Changes to an antibody Fv designed against RelE

The target is the addiction module toxin RelE, with the sequence: MYQILTTNEFDEKFNKLDKSVKIQIENEIEQLETNPYVGKSLGYKFFREKKVKNYRFYYLIYEEYVVVFVITISKKKDQQKAIDTIRVLIPYYREEIKKQFKQSSSKV

The starting Fv, numbered sequentially along each chain, is: VH: QVQLVQSGAEVKKPGASVKVSCKASGYTFTSYYIHWVRQAPGQGLEWMGRIEPGNGDTKYAPRLQDRVTMTRDTSTSTVYMELSSLRSEDTAVYYCARGRSLSALRYWGQGTTVTVSS VL: DVVMTQSPLSLPVTLGQPASISCKSSQSLDSGVNPNALHWFQQRPGQSPRRLIYKVFIQSSGVPDRFSGSGSGTDFTLKISRVEAEDVGVYYCMQDFYPPFTFGQGTRLEIK

A model of the two together, with the target as the first chain:
């Protein structure tokens, strides 16, 4: 079972969504805890998206830590911009995850 | 309607053990962690640990890890918390709570009072 | 263990007035990968705890809009914009960033 982590950006965007969209995104995230590879690959096996109505959310899979890191949400029109931004930041996120689990090696 | 129903109050002597049950209903039992949290009289909340019911994997608070054991029975959708070598300081209300990702600790059992007295 | 310190420990409030509860952690809960690992619980007299706010500011379903959360790093705040009689109880913050999960010592809210 994968641990789900989220960025502050995701949390803020998620909090502003309609209740029905929030429920659907929560349901999609539940599926990722058991199988994160159900999402559409975005050029890397570990970089995926899920579609919910007019929104997409984007996540990274870190198998060595059994973690799914949910990065952000976008509308359909901003999909490519979100993908390009995350791709540039992949090395940054990898280092942040390494720091997190090095400091919290007994993570619950 | 998610429900967590716990076993009844217990009175124990120092040195004994107690085993509290938490029966889950209204959801897929193996899909969520169950945490145990206790509250001594007039005191705050203390996290004891959690179990992953699908595989039985556990994590315990370091302060309790030598005395606490969590188990489950998937056929009855029930988790158990056993605390051994009881002391008077273990007198508390023991809660089970369901937690996973964004729904962490959203649903709580009614609590089980455990009294340890000589 | 991360120590969570709440203030005040006792909070008498007049009905209809605002209330504010502070929670401070002994270590920063800031991270680029999970910066919002701070949650708020309410325990009414004789009841189990109930989650009010998770991830610093996200309201749990069924929680009145008068409850709000804010903060970052080591400093977090729960606010009640207009206290009602049903708000009597003890309020706890909790962090799940560093194991073991730890709670604040609680703030007892009472009506003057």
């Amino acid at each position: 079972m994968y641990q789900i982590l989220t960025t502050n950006e995701f949390d803020e965007k998620f909090n502003k969504l309609d209740k029905s969209v929030k429920i659907q995104i929560e349901n999609e995230i539940e599926q990722l805890e058991t199988n994160p590879y159900v999402g559409k690959s975005l050029g890397y096996k570990f970089f995926r998206e899920k579609k919910v109505k007019n929104y997409r959310f984007y996540y990274l899979i870190y198998e060595e830590y059994v973690v799914v890191f949910v990065i952000t949400i976008s509308k359909k029109k901003d999909q490519q911009k979100a993908i390009d931004t995350i791709r540039v930041l992949i090395p940054y996120y990898r280092e942040e995850i390494k720091k997190q689990f090095k400091q919290s090696s007994s993570k619950v | 309607q998610v429900q967590l129903v716990q076993s009844g109050a217990e009175v124990k002597k120092p040195g004994a053990s107690v085993k509290v049950s938490c029966k889950a209903s209204g959801y897929t039992f193996t899909s969520y962690y169950i945490h145990w949290v206790r509250q001594a009289p007039g005191q705050g909340l203390e996290w004891m640990g959690r179990i992953e019911p699908g595989n039985g994997d556990t994590k315990y608070a370091p302060r309790l890890q030598d005395r606490v054991t969590m188990t489950r029975d998937t056929s009855t959708s029930t988790v158990y918390m056993e605390l051994s070598s009881l002391r008077s300081e273990d007198t508390a209300v023991y809660y089970c709570a369901r937690g996973r990702s964004l729904s962490a600790l959203r649903y709580w059992g009614q609590g089980t009072t455990v009294t340890v007295s000589s | 263990d991360v120590v969570m310190t709440q203030s005040p420990l006792s909070l008498p409030v007049t009905l209809g007035q605002p209330a504010s509860i502070s929670c401070k952690s002994s270590q920063s809960l800031d991270s680029g990968v999970n910066p919002n690992a701070l949650h708020w619980f309410q325990q009414r007299p004789g009841q189990s705890p109930r989650r009010l706010i998770y991830k610093v500011f996200i309201q749990s379903s069924g929680v009145p809009d008068r409850f709000s959360g804010s903060g970052s790093g080591t400093d977090f705040t729960l606010k009640i914009s207009r206290v009602e009689a049903e708000d009597v109880g003890v309020y706890y913050c909790m962090q799940d960033f560093y194991p073991p999960f730890t709670f604040g010592q609680g703030t007892r809210l009472e009506i003057k």

All structures and binding outcomes described here are computational predictions rather than measurements.

The first mutant is heavy-chain R100H/light-chain I58Y. The arginine forms a salt bridge with target E33, hydrogen-bonds to the E30 backbone and touches M1; the isoleucine lies against target D11 and N15. The mutant is predicted to bind much more weakly than the starting design, which is kept. No reliable binding geometry emerges, so contacts cannot explain the loss.

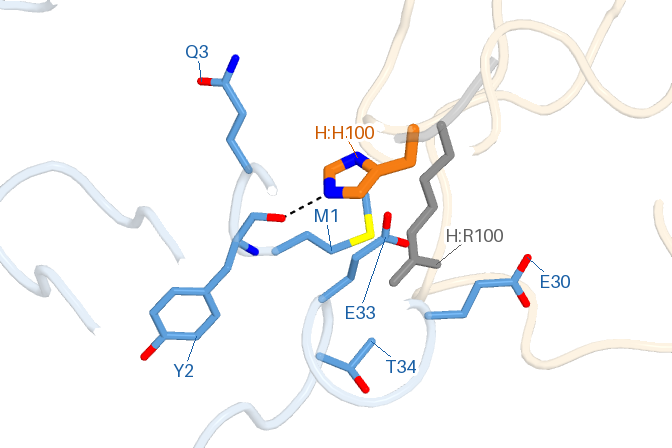
Heavy-chain R100H near target M1, E30 and E33, with the old side chain gray, the new one orange and target residues blue. Only one of the repeated predictions is pictured each time, with dashes for its possible hydrogen bonds; some don't hold up in repeat predictions, and the text doesn't count them.

Light-chain Y54V/F57L replaces a framework tyrosine hydrogen-bonded to target E26 and a CDR-L2 phenylalanine covering target D11, E12 and N15. Predicted binding is weaker. Leucine keeps those neighbours, and the loop backbone gains hydrogen bonds to target N15. Valine cannot bond to E26, however, and light-chain bonds to target T6 and D11 also disappear, which may explain the decline.

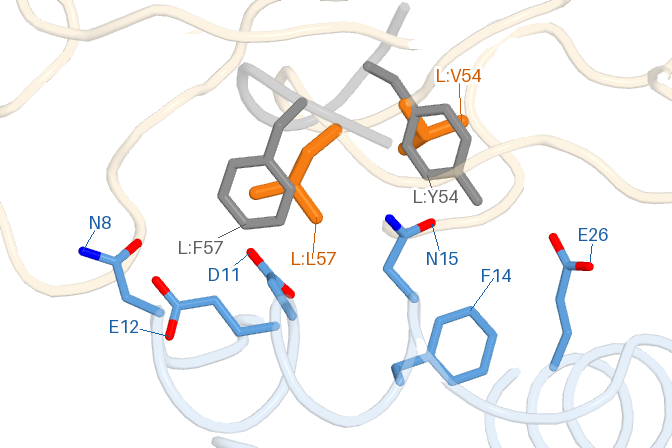
Light-chain Y54V/F57L with target D11, E12, N15 and E26.

In light-chain G32H/F57Y, the same phenylalanine changes along with a CDR-L1 glycine that grazes target F69 and E96. This mutant is predicted to bind far more weakly. Histidine hydrogen-bonds to target E96 and tyrosine to N8, but heavy-chain contacts with target M1 and V108 are lost. The new bonds may come at the expense of fit elsewhere.

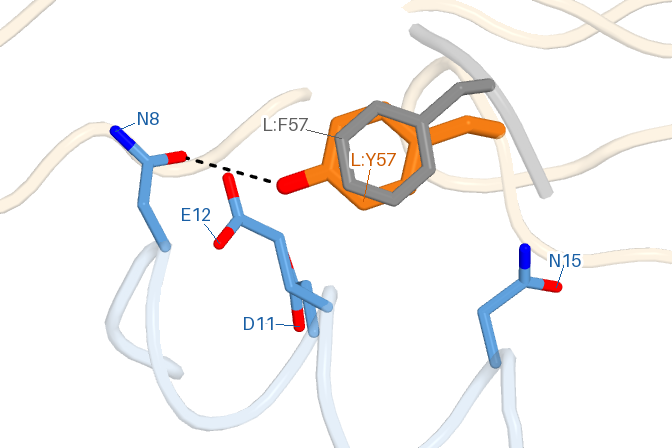
Light-chain F57Y with target N8, D11, E12 and N15.

Heavy-chain Y33F/light-chain P35N alters a CDR-H1 tyrosine beside target M1 and a CDR-L1 proline against target T7 and N8. It is predicted to bind more tightly and becomes the best design so far. Phenylalanine still meets M1, and asparagine hydrogen-bonds to the target T6 backbone, while some packing on target Q100 and V108 is lost. Either the new bond or removal of an unused hydroxyl could help.

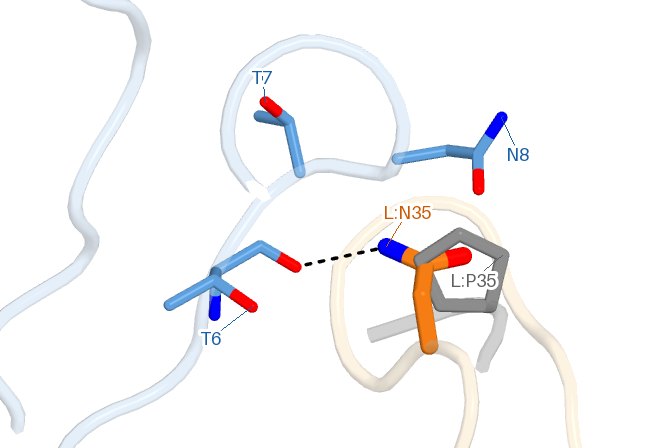
Light-chain P35N with target T6, T7 and N8.

On this background, heavy-chain R100K/light-chain F57L exchanges the CDR-H3 arginine, now bonded to the backbone of target M1 and Y2 and touching E33, and the phenylalanine over target D11, E12 and N15. Much weaker binding is predicted. Lysine holds only M1, and leucine misses E12 but adds a backbone bond to N15. Lysine's amine probably cannot replace the broader bonding of arginine's guanidinium group.

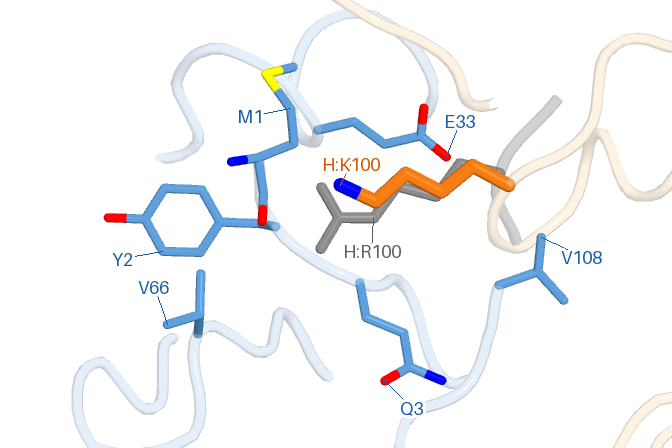
Heavy-chain R100K with target M1, Y2 and E33.

Heavy-chain S31T/K59Q changes a CDR-H1 serine at the fringe of target M1 and T34 and a CDR-H2 lysine resting on target V108. The pair is predicted to bind more weakly. Threonine settles against T34, but glutamine finds no lasting partner, suggesting that lysine's long side chain supplies useful reach.

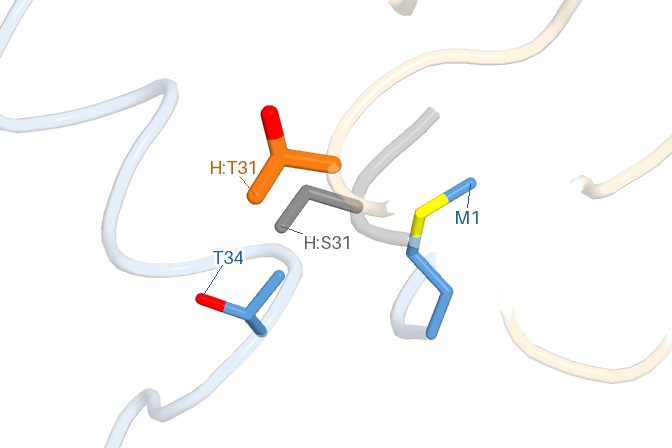
Heavy-chain S31T with target M1 and T34.

Heavy-chain R100M/light-chain I58M replaces the arginine at target M1, Y2 and E33 and the CDR-L2 isoleucine at target D11, F14 and N15. Predicted binding falls sharply. The heavy-chain methionine touches only target Q3, and the light-chain one loses N15. Methionine's inability to donate arginine's hydrogen bonds is a plausible cause.

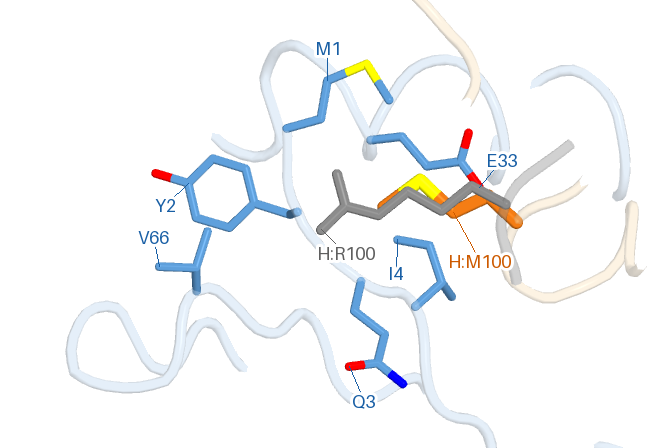
Heavy-chain R100M with target M1, Y2, Q3 and E33.

In heavy-chain S101M/light-chain P99M, the original CDR-H3 serine hydrogen-bonds to the backbone of target I4, and the CDR-L3 proline touches target V108. The mutant is predicted to bind much more weakly. The heavy-chain methionine meets target I4, L5 and V108 without that bond, while the other only brushes target S106. The Fv shifts, losing light-chain contacts with target I97 and Q100, perhaps because the serine's site cannot take more bulk.

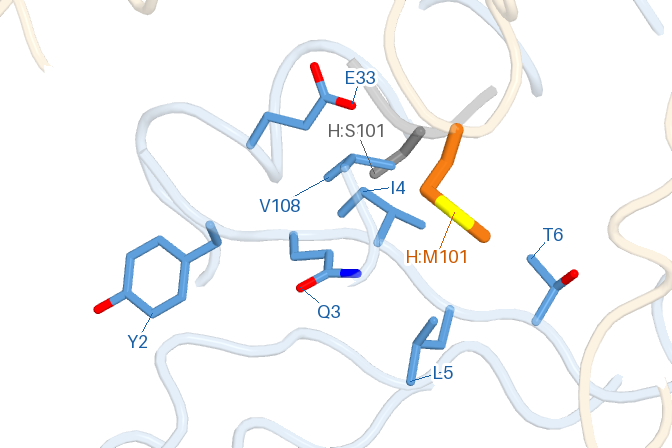
Heavy-chain S101M with target I4, L5 and V108.

Light-chain G32P/N35P replaces the glycine near target F69 and E96 and reverts the asparagine bonded to target T6. Tighter binding is predicted, making this the best design so far, with heavy-chain Y33F retained. Light-chain P32 rests on target E96, and light-chain P35 on target T6, T7 and N8. The prolines may stiffen CDR-L1 in a suitable shape as well as adding packing.

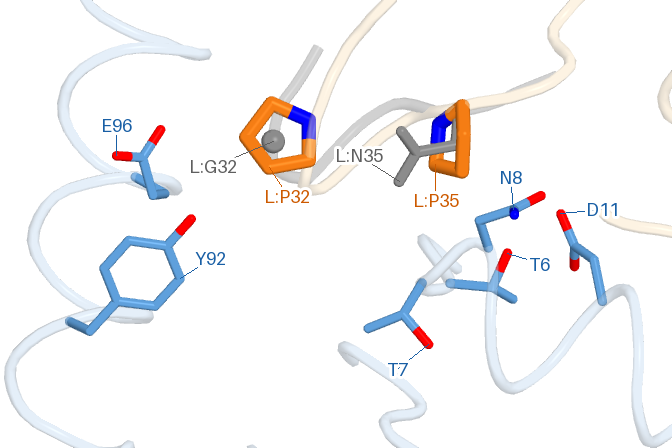
Light-chain G32P/N35P with target T6, T7, N8 and E96.

Heavy-chain L102M/light-chain P99F alters a CDR-H3 leucine against target I29 and the proline that now scarcely reaches target V108. Predicted binding is essentially unchanged, and neither change is kept. Methionine extends to target F10 and F14 while retaining I29; phenylalanine makes no stable contact. This nonpolar patch seems to accept either leucine or methionine.

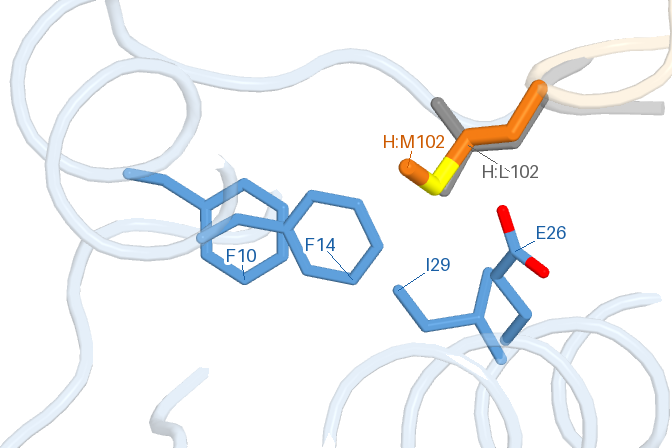
Heavy-chain L102M with target F10, F14 and I29.

Heavy-chain S101R/light-chain I58F substitutes the serine, here hydrogen-bonded to target E33 and the I4 backbone, and the isoleucine on target D11, F14 and N15. It is predicted to bind far more weakly. Phenylalanine keeps the same partners, although its neighbours lose packing on target D11 and E12. Arginine lies against target Q3 and I4 without either of serine's bonds, a likely cost.

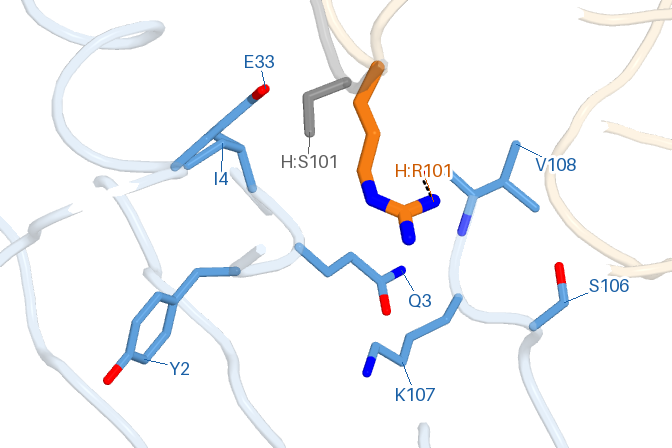
Heavy-chain S101R with target Q3, I4 and E33.

Light-chain V33I/N34H changes a CDR-L1 valine nestled among target F69, E96, I97 and Q100 and an asparagine touching target L5. The prediction is for weaker binding. Both replacements keep their partners, so the contacts offer no explanation, though the larger side chains may crowd the site.

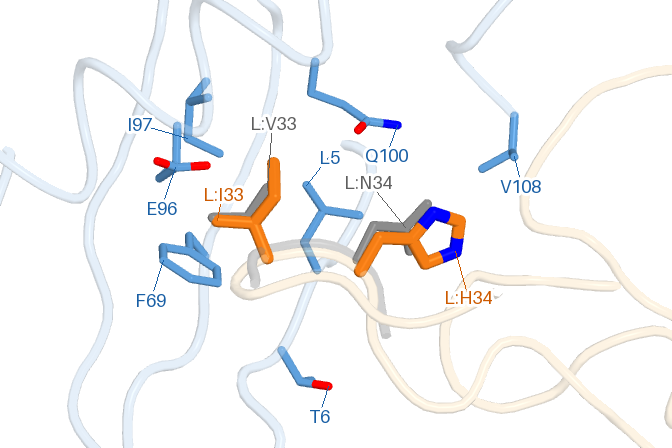
Light-chain V33I/N34H with target L5, F69, E96, I97 and Q100.

Heavy-chain R100V/light-chain I58Q replaces the arginine, now salt-bridged to target E33, and the isoleucine on target D11, F14 and N15. This mutant is predicted to bind more weakly. Valine still touches E33, and glutamine bonds to the D11 backbone while meeting F14 and N15. Losing the charge pair, or placing a polar group beside F14, could account for the result.

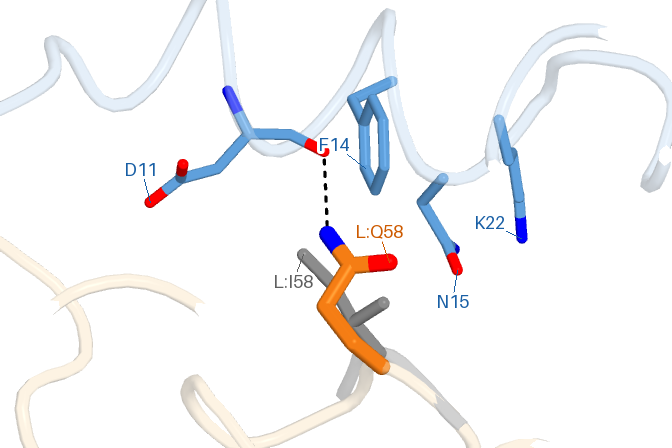
Light-chain I58Q with target D11, F14 and N15.

Light-chain V33I/P35G alters the valine among target F69, E96, I97 and Q100 and the proline on target T6, T7 and N8. Binding is predicted to be much weaker. Isoleucine retains valine's contacts, whereas glycine hardly reaches the target. Lost packing and a looser loop probably add to any cost of the isoleucine.

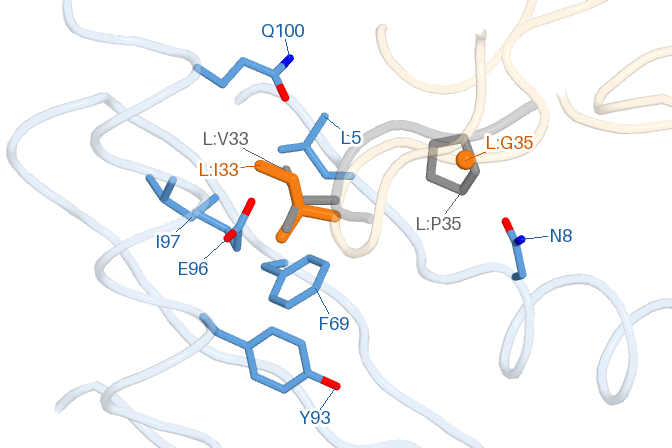
Light-chain V33I/P35G with target N8, F69, E96, I97 and Q100.

Heavy-chain S31H/light-chain F57L exchanges the serine skimming target T34 and the phenylalanine over target D11, E12 and N15. The mutant is predicted to bind more tightly, and both changes are carried forward. Histidine packs against target M1 and T34. Leucine keeps its predecessor's partners, and its backbone and that of light-chain Q59 bond to target N15. Those bonds also appear in the earlier F57L mutants, so the accompanying change probably decides the difference.

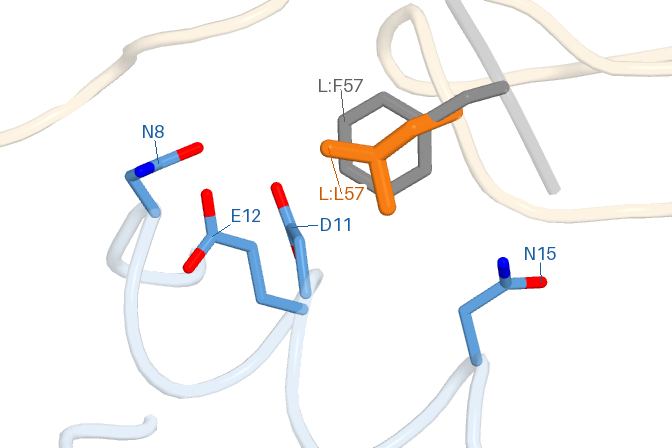
Light-chain F57L with target D11, E12 and N15.

Heavy-chain S103G/light-chain V33W changes a CDR-H3 serine with no persistent target contact and the valine enclosed by target F69, E96, I97 and Q100. Far weaker binding is predicted. Tryptophan additionally reaches target L5, but heavy-chain L102 loses target I4. The large ring may strain the fit, or glycine may loosen CDR-H3.

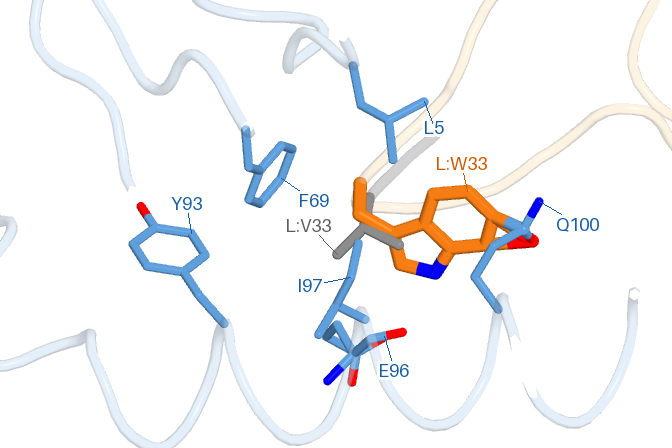
Light-chain V33W with target L5, F69, E96, I97 and Q100.

Light-chain N36Y/Y54L replaces a CDR-L1 asparagine hydrogen-bonded to target N8 and D11 and the tyrosine bonded to target E26. It is predicted to bind much more weakly. The new tyrosine merely rests on N8, and leucine has no lasting contact. Leaving these polar target groups without their bonding partners is the likely reason.

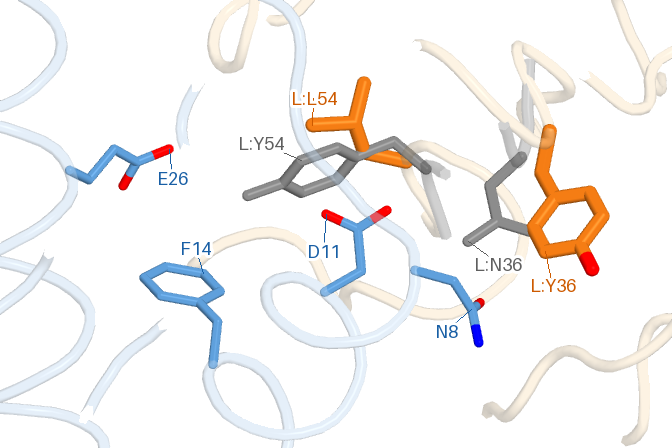
Light-chain N36Y/Y54L with target N8, D11 and E26.

The best design overall carries heavy-chain S31H/Y33F and light-chain G32P/F57L. Its interface is modelled with confidence, and it is predicted to bind much more tightly than the starting design. Its sequence is: VH: QVQLVQSGAEVKKPGASVKVSCKASGYTFTHYFIHWVRQAPGQGLEWMGRIEPGNGDTKYAPRLQDRVTMTRDTSTSTVYMELSSLRSEDTAVYYCARGRSLSALRYWGQGTTVTVSS VL: DVVMTQSPLSLPVTLGQPASISCKSSQSLDSPVNPNALHWFQQRPGQSPRRLIYKVLIQSSGVPDRFSGSGSGTDFTLKISRVEAEDVGVYYCMQDFYPPFTFGQGTRLEIK

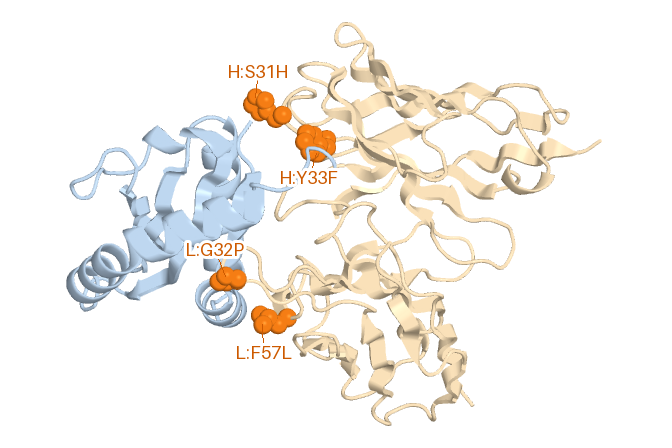
The whole final complex, with the target pale blue, the binder pale orange and side chains that differ from the start as orange spheres.

Because every mutant combines changes, preferences at single positions remain inferences. In the light chain, the predictions favor a compact, rigid CDR-L1, with P32 against target E96, V33 in the site around target F69 and I97, and P35 on target T7 and N8. They favor hydrogen bonds from light-chain N36 to target N8 and D11, and from light-chain Y54 to target E26. Aliphatic light-chain L57 and I58 suit the target helix spanning D11 to N15.

In the heavy chain, the predictions favor H31 against target M1 and T34, long K59 at target V108, R100 near target M1 and E33, small polar S101 at the target I4 backbone, and leucine or methionine at position 102 against target I29. They disfavor replacing heavy-chain R100, enlarging heavy-chain S101 or light-chain V33, placing glycine at light-chain position 35, and trading established hydrogen bonds for packing alone.